Interface substitutions in a minibinder against RlpA

The binder covers a stretch of β-strands, with adjoining loops and helices, on the probable endolytic peptidoglycan transglycosylase RlpA from an unclassified Bacteroidota bacterium. This surface mixes aromatic and aliphatic side chains with several basic ones. The 73-residue minibinder lies against it with its first and third helices.

Target sequence: MHAQESVVDSVWKPVYCDTGYASFYANKFEGRRTANGERYRKKYFTAAHKTLPFGTFLKVTNPKNYKWVIVRVNDRGPHHKKRIIDLSFKAAKHLGIMRSSGIAKVYIEEVPKISPQQKE

Starting binder sequence: QNMTQKEVDKEMKKILLYLLSKLKKIVKKLSPETQRLYERIERRAKETDDVSEIFNLYIRLYKKIMEEIKRRQ

In silico complex, binder last:
Amino acid sequence: MHAQESVVDSVWKPVYCDTGYASFYANKFEGRRTANGERYRKKYFTAAHKTLPFGTFLKVTNPKNYKWVIVRVNDRGPHHKKRIIDLSFKAAKHLGIMRSSGIAKVYIEEVPKISPQQKE
Amino acid sequence: QNMTQKEVDKEMKKILLYLLSKLKKIVKKLSPETQRLYERIERRAKETDDVSEIFNLYIRLYKKIMEEIKRRQ
């Protein structure tokens, strides 16, 4: 398995991937309960997704500037048909999508269970 | 589902350090300056528990790598 990663160009083979529009939480949502019972904190790297299990880690890439972030799914939504993910403020800031309408096209891919981490 | 924020950050750190380690093979083929930068960034990334800092360190290194590759072409 990990010998394949050293030979293959891609870092991993995602079980789930998608392309679509991302937005991010407005500041007023700070402290509100998410669907998994946590509280939304703008300082953490979290996301809302329509169907993925809570606790799923996603790599979200902005194809316009090639920036990416890792987020953890802790909420449900977005409730808008064209959006596939709502990002925490911190994640959106690192992704570089804070400008314009606050909506950007992104590529998302599930981070596989990479366990154990390399111990070198 | 009883992960604390500390446990979440630890898992995210593992993912980020894994991604950082995948740059090592490329960096070894680049300038000594870039190799030293990688070493400093890797050391700091392992020391800190601030996920945002680790991510910024990765981006800084990646930008340096891409600039150097582009210059050599």

All structures and binding changes described here are computational predictions, not measurements. Each trial makes one or more substitutions in the template, meaning the best binder so far, and is compared with it. At the start, the binder's first helix runs across target Tyr44, Phe57, Ile70 and Trp12, while its third helix covers target Phe45, Trp68 and His94.

Trial 1, Val8Ile, is predicted to be deleterious. In the template, this first-helix valine rests against target Arg72. Isoleucine keeps the β-branch and adds only a methylene, but the variant cannot be placed reliably on the target, so its contacts offer no explanation.

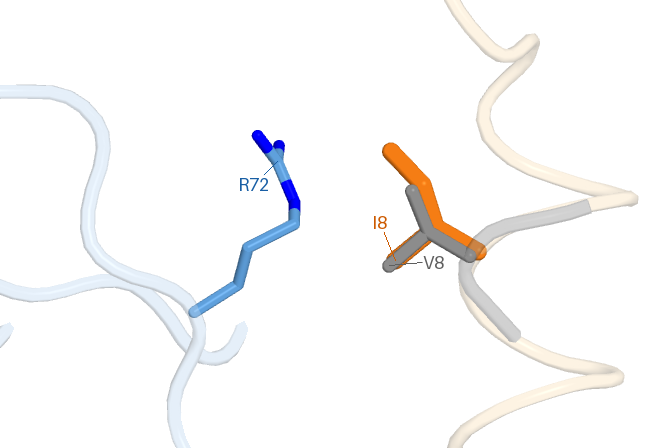
Val8Ile beside target Arg72, with the old side chain in gray, the new one in orange and the target in blue. Only one of the repeated predictions is pictured each time, with dashes for its possible hydrogen bonds; the text goes by what most predictions agree on, which may be fewer bonds.

Trial 2 combines Ser52Glu and Phe55Met in the third helix, and predicted affinity rises. Glu52 keeps the serine's contact with target Phe45 and adds a salt bridge to target Lys90. Phe55 lies against target Trp68, Val69 and His94; methionine gives up the tryptophan but also reaches target Phe45 and Ile70. Charge pairing and a more adaptable hydrophobic chain may both help, though their effects cannot be separated. The variant becomes the template.

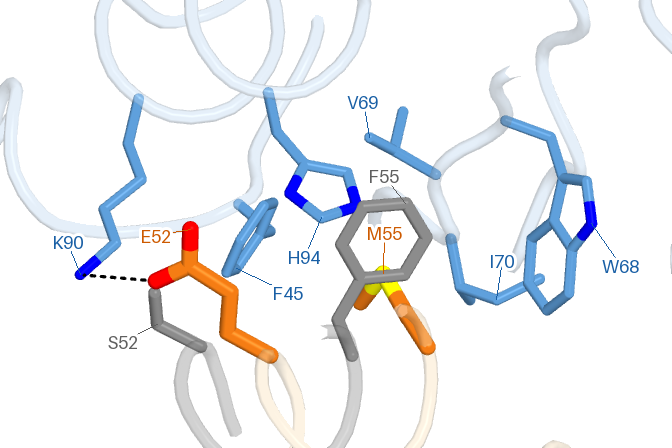
Phe55Met and Ser52Glu with target Phe45, Trp68, Val69, Ile70, Lys90 and His94.

In trial 3, Lys14Arg is predicted to be neutral. Both side chains lean from the first helix onto target Ile114, so the exchange preserves contact as well as charge. The template keeps its lysine.

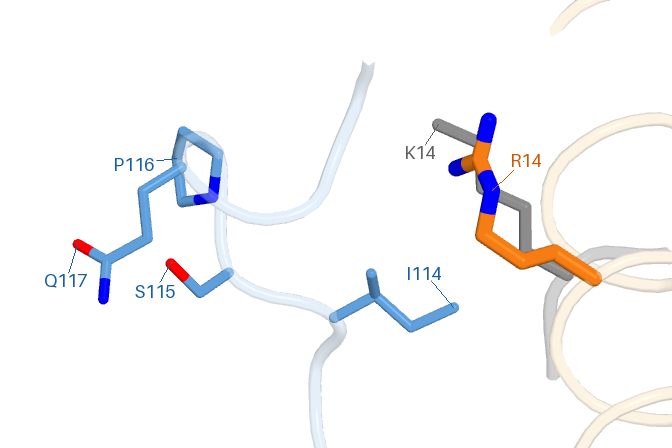
Lys14Arg alongside target Ile114, Ser115, Pro116 and Gln117.

Trial 4 pairs Gln5Tyr with Met12Tyr and is predicted to weaken binding greatly. In the template's first helix, Gln5 touches target Tyr44, and Met12 sits among target Phe45, Phe57, Ile70 and Val71. No dependable binding mode emerges for the variant. A rigid ring with a hydroxyl may fit that hydrophobic cluster poorly, although either substitution could be responsible.

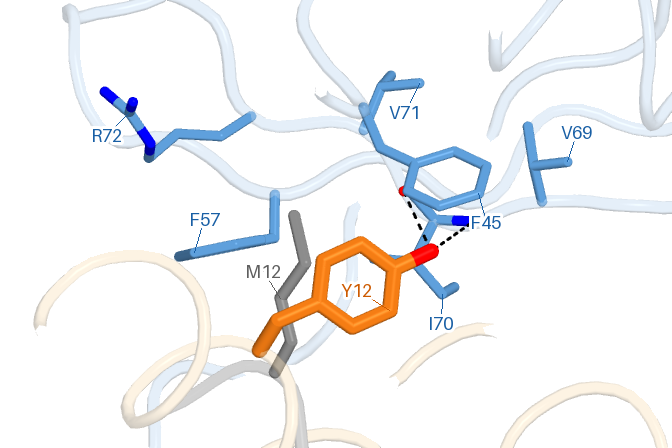
Met12Tyr among target Phe45, Phe57, Ile70 and Val71.

With Gln5Asn, Lys22Arg, Glu52Met and Met55Tyr in trial 5, predicted affinity falls sharply. The template's Gln5 and Lys22 meet target Tyr44 and Val11, respectively, but the variant's placement is uncertain. Methionine at 52 cannot form the salt bridge to target Lys90, and tyrosine at 55 would bring a polar group toward target Val69 and Ile70. Both are plausible costs, neither tested alone.

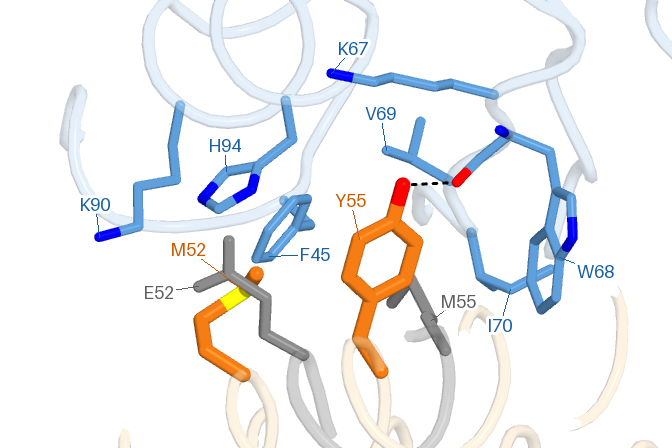
Met55Tyr and Glu52Met near target Phe45, Val69, Ile70, Lys90 and His94.

Trial 6 introduces Glu11Leu, Ile26Met, Met55Val and Tyr58Phe, a set predicted to be strongly deleterious. Binder Glu11, Ile26 and Tyr58 originally contact target Phe57, Val7 and Trp68, respectively, and the new contacts cannot be assigned. Valine is shorter than methionine and less suited to a helix, so it may leave the space beside target Phe45 and Ile70 unfilled.

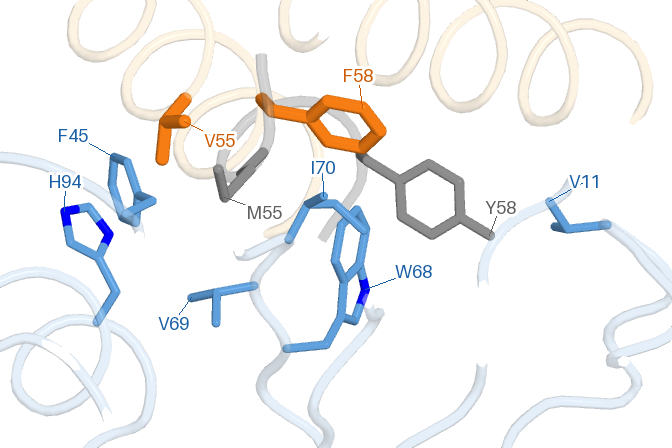
Met55Val and Tyr58Phe with target Phe45, Trp68, Val69 and Ile70.

Tyr18Phe, in trial 7, leaves predicted affinity about the same. Either ring extends from the first helix to target Ile114, which suggests that the hydroxyl adds little to this contact. Tyrosine is retained.

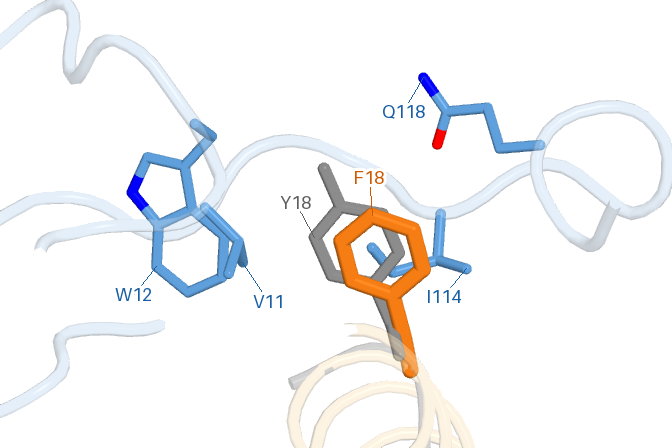
Tyr18Phe near target Val11, Trp12 and Ile114.

Trial 8 makes Leu19Ile, Lys22Gln, Met55Gln and Tyr62Gly, which together are predicted to be neutral. Ile19 stays against target Trp12 and Trp68 and adds target Ile70. Gln55 still touches target Phe45 and Val69, leaves target His94, and hydrogen-bonds to the backbone of target Ile70. Meanwhile, binder positions 22 and 26 lose target Val11 and Val7, and position 62 loses a marginal contact with target Val8. Gains and losses may cancel, and the template is unchanged.

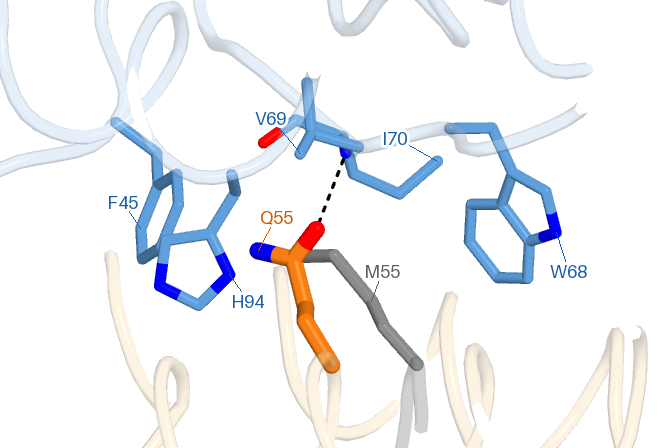
Met55Gln with target Phe45, Val69, Ile70 and His94.

In trial 9, Glu11Arg, Leu23Tyr, Glu52Asp and Asn56Leu are predicted to weaken binding. Arg11 still meets target Phe57, and Asp52 preserves the salt bridge to target Lys90. Tyr23 gains target Val11, Leu56 settles against target His94, and binder Tyr62 and Met66 reach target Tyr66. Binder Leu19, however, separates from target Trp68. That loss may matter, but the contacts do not clearly account for the outcome.

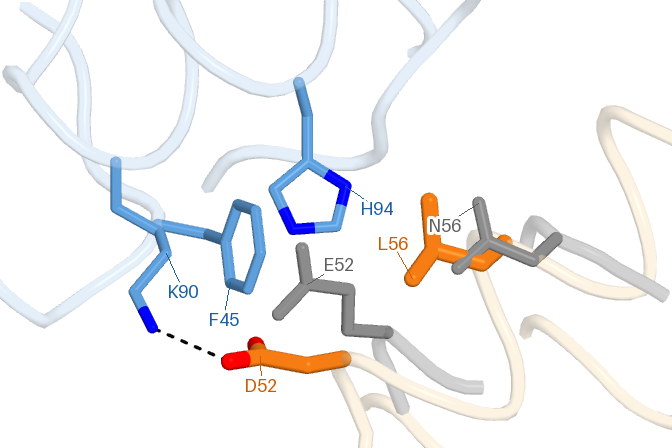
Glu52Asp and Asn56Leu beside target Phe45, Lys90 and His94.

Trial 10 combines Gln5Phe and Ile15Tyr, and predicted affinity falls steeply. In the template, Gln5 adjoins target Tyr44, while Ile15 fits against target Phe57, Ile70 and Val111. The modelled complex is too uncertain to show the new contacts. Tyrosine may be too long or too polar for the isoleucine's site, though the change at position 5 could also contribute.

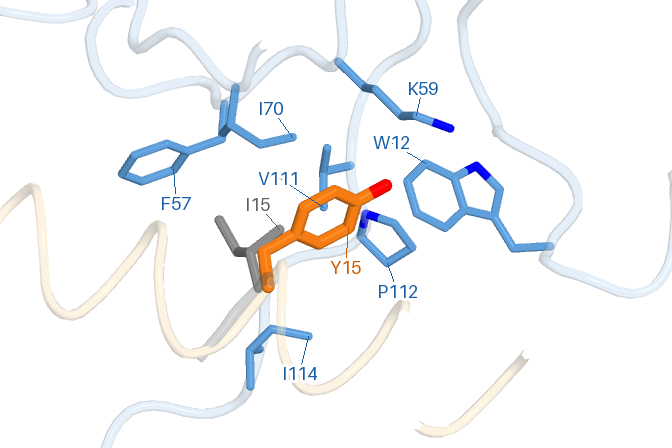
Ile15Tyr, laid onto the template's pose, with target Phe57, Ile70 and Val111.

Trial 11, Tyr58Ile, is predicted to strengthen binding greatly. Old and new side chains both bear on target Trp68. Elsewhere on the third helix, binder Met66 gains target Val8 and binder Val51 leaves target Phe45. A compact aliphatic group may let the helix seat better around the indole than a phenol ring does. The mechanism is an inference, but the benefit belongs to this one substitution, which enters the template.

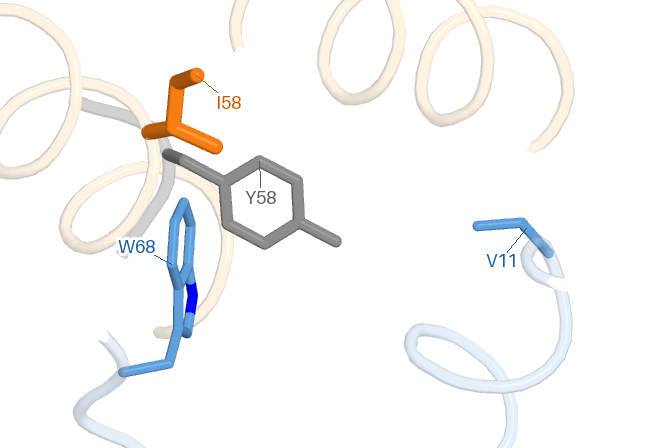
Tyr58Ile beside target Val11 and Trp68.

With Gln1Phe, Met3His, Gln5Leu and Leu16Ile, trial 12 is predicted to be strongly deleterious. In the binder's previously unengaged N-terminal loop, Phe1 only grazes target Gly37 and His3 finds no lasting partner. Leu5 remains on target Tyr44. Position 16 shifts from target Trp68 to target Ile70, which binder Ile15 no longer reaches. Disturbed first-helix packing may outweigh the gains, which include a hydrogen bond from binder Glu52 to target His94.

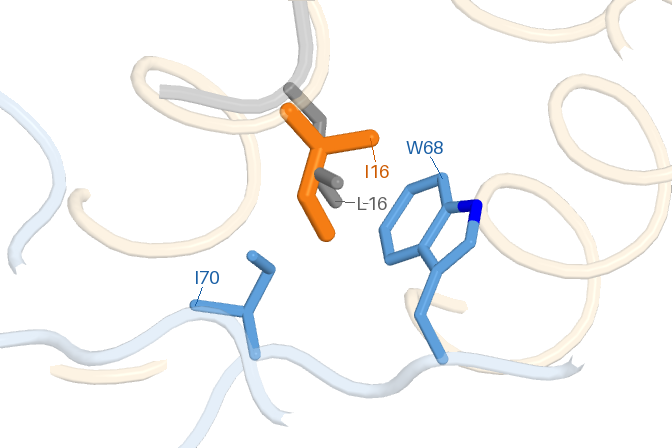
Leu16Ile with target Trp68 and Ile70.

Trial 13 applies Val8Ile to the current template, where it is predicted to be neutral. Isoleucine keeps target Arg72 but loses the valine's contact with target Phe57, while binder Val51 and Met66 pick up target Phae45 and Gln4. The contrast with trial 1 suggests that this substitution's effect depends on the rest of the binder. It is not adopted here.

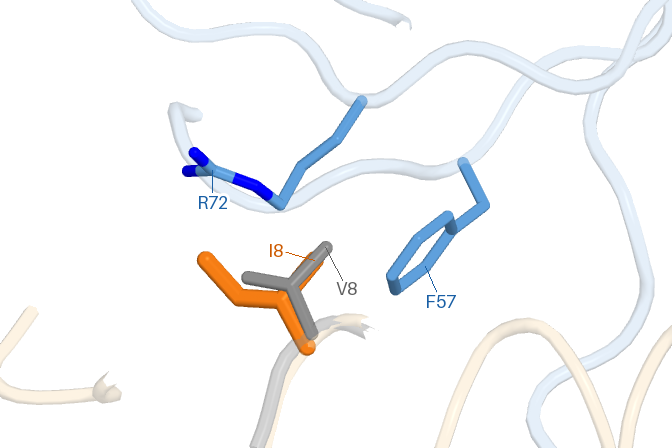
Val8Ile beside target Phe57 and Arg72.

In trial 14, Gln5Trp and Met55Trp produce a large fall in predicted affinity. Trp5 spreads beyond target Tyr44 to Thr46 and Arg72. Trp55 hydrogen-bonds to the backbone of target Trp68 but abandons the methionine's contacts with target Phe45 and Ile70. Binder Glu52 also leaves target Phe45, and it replaces binder Asn56 as the hydrogen-bond partner of target His94. The bulky rings may make their new contacts at the expense of the third helix's fit.

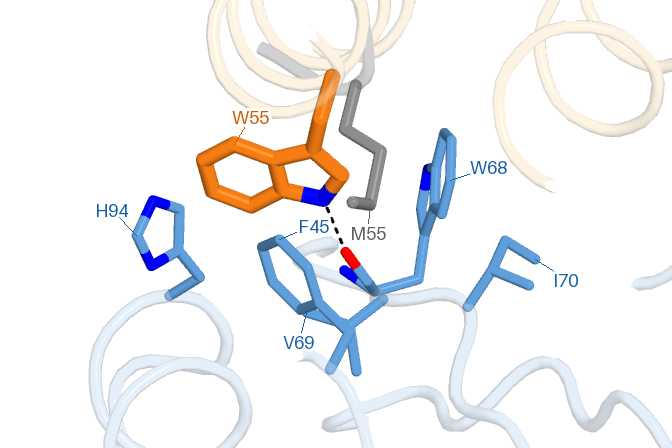
Met55Trp among target Phe45, Trp68, Val69, Ile70 and His94.

Trial 15 brings together Gln1Asn, Glu52Tyr, Asn56Met and Tyr62Trp and is predicted to weaken binding. Asn1 gains a backbone hydrogen bond with target Asn36, and Trp62 adds packing against target Lys59 and Trp68. However, position 52 loses its salt bridge to target Lys90, and positions 56 and 62 lose hydrogen bonds to target His94 and Asp9, respectively. The extra aromatic surface apparently does not compensate for these polar links.

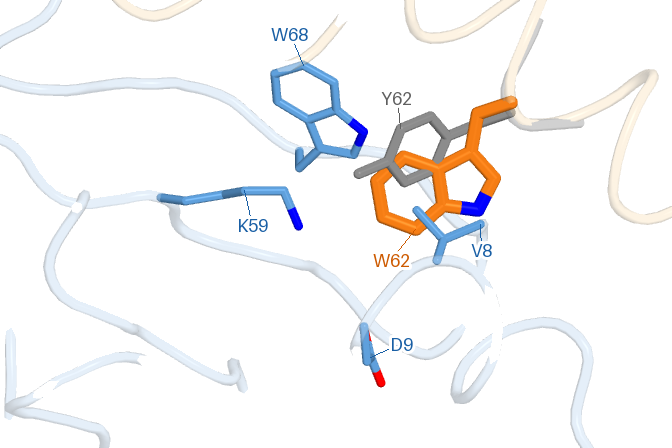
Tyr62Trp with target Val8, Asp9, Lys59 and Trp68.

Trial 16 introduces Val8Ile, Lys14Arg, Leu19Tyr and Tyr62Asp, a combination predicted to be beneficial. Tyr19 keeps the leucine's contacts with target Val11, Trp12 and Trp68, and adds packing and a hydrogen bond with target Lys59. Arg14 hydrogen-bonds to the backbone of target Ile114, whereas the lysine sits near the like charge of target Lys119. Asp62 trades contacts with target Val8 and Asp9 for a hydrogen bond to target Trp68, and Ile8 stays on target Arg72. New polar bonds around preserved hydrophobic packing may explain the gain. All four substitutions pass into the template.

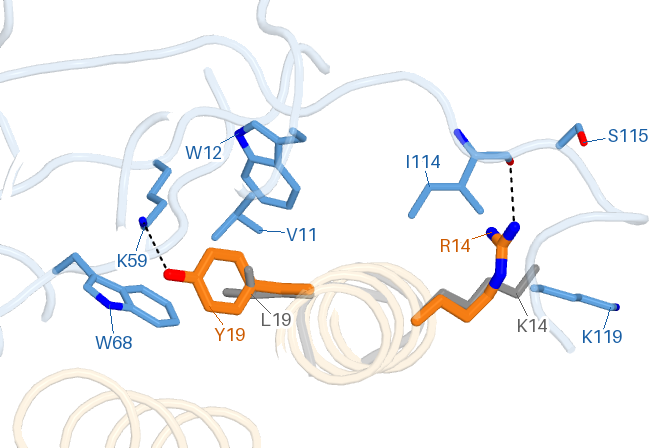
Leu19Tyr and Lys14Arg with target Trp12, Lys59, Trp68, Ile114 and Lys119.

With Ile59Asp in trial 17, predicted affinity falls. The third-helix isoleucine covers target Lys67 and Trp68, whereas aspartate instead hydrogen-bonds to target His94. Binder Met55 also moves off target Trp68, and binder Ile69 off target Val7. The new bond seems a poor exchange for nonpolar cover of the tryptophan.

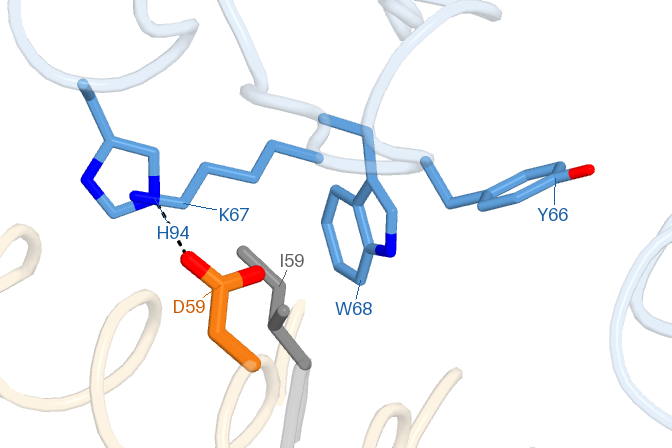
Ile59Asp near target Tyr66, Lys67, Trp68 and His94.

Trial 18, Ile8Leu with Ile15Thr, is predicted to be deleterious. Leu8 remains against target Arg72. Thr15 keeps target Phe57 and Val111 but no longer reaches target Ile114. Along the same helix, binder Met12 and Leu16 exchange target Phe45 and Trp68 for Val71 and Ile70, and binder Arg14 loses its hydrogen bond. A smaller, polar residue probably suits the hydrophobic site at 15 less well, although Leu8 may share the cost.

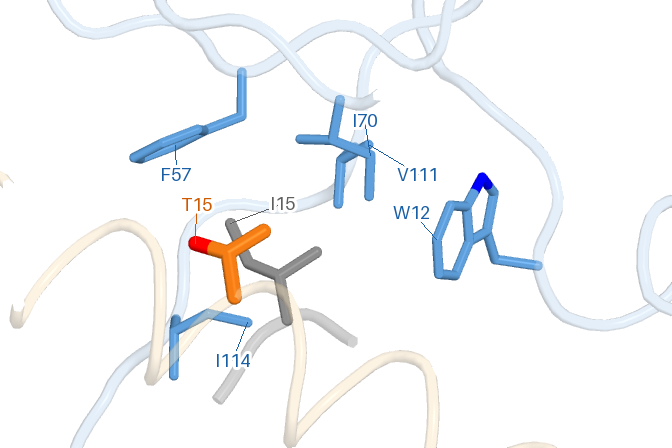
Ile15Thr with target Phe57, Ile70, Val111 and Ile114.

In trial 19, Tyr19Ala is predicted to weaken binding. Alanine retains only target Trp12, giving up target Val11, Lys59 and Trp68, and binder Arg14 again loses its hydrogen bond. Binder Leu23 gains target Val7 and Val8, apparently without making up the difference. The result supports a substantial side chain at 19, but does not separate the ring's contribution from the hydroxyl's.

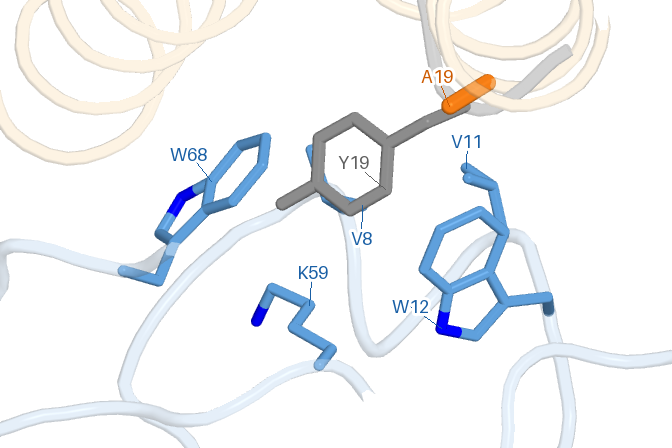
Tyr19Ala with target Val11, Trp12, Lys59 and Trp68.

The best design overall is the template from trial 16, which is predicted to bind far more strongly than the starting binder. It carries Val8Ile, Lys14Arg, Leu19Tyr, Ser52Glu, Phe55Met, Tyr58Ile and Tyr62Asp, and its interface is modelled with confidence.

Final binder sequence: QNMTQKEIDKEMKRILLYYLSKLKKIVKKLSPETQRLYERIERRAKETDDVEEIMNLIIRLDKKIMEEIKRRQ

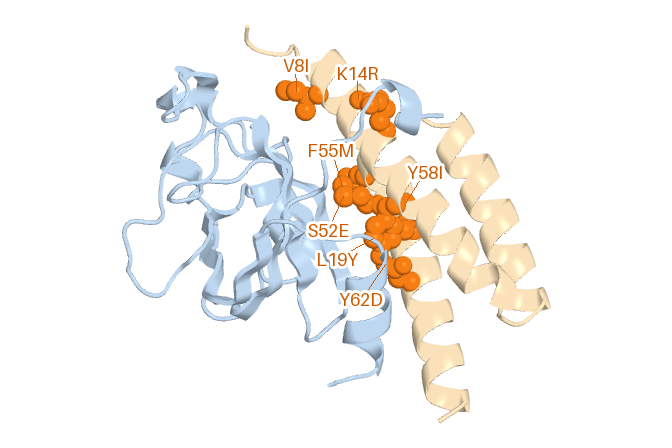
The whole final complex, with the target in pale blue, the binder in pale orange and side chains that differ from the start as orange spheres.

Against this target, the predictions favor hydrophobic side chains of moderate size over the strands. On the binder's third helix, Met55, Ile58 and Ile59 surround target Trp68, and single substitutions support isoleucine over tyrosine at 58 and over aspartate at 59. On the first helix, Met12 and Ile15 cover target Phe57 and its neighbors, Leu16 adjoins target Trp68, and position 19 favors a residue large enough to span target Trp12 and Trp68. Either tyrosine or phenylalanine serves at 18. Around this core, the favored design links binder Glu52 to target Lys90 and binder Asn56 to target His94, while binder Arg14, Tyr19 and Asp62 hydrogen-bond to target Ile114, Lys59 and Trp68, respectively. The individual worth of these polar links is unresolved.

The predictions disfavor alanine at binder position 19 and aspartate at 59. With less certainty, because the substitutions occur in groups, they also argue against replacing Gln5 or Glu52, against tyrosine at 12, tyrosine or threonine at 15, and tyrosine, tryptophan or valine at 55.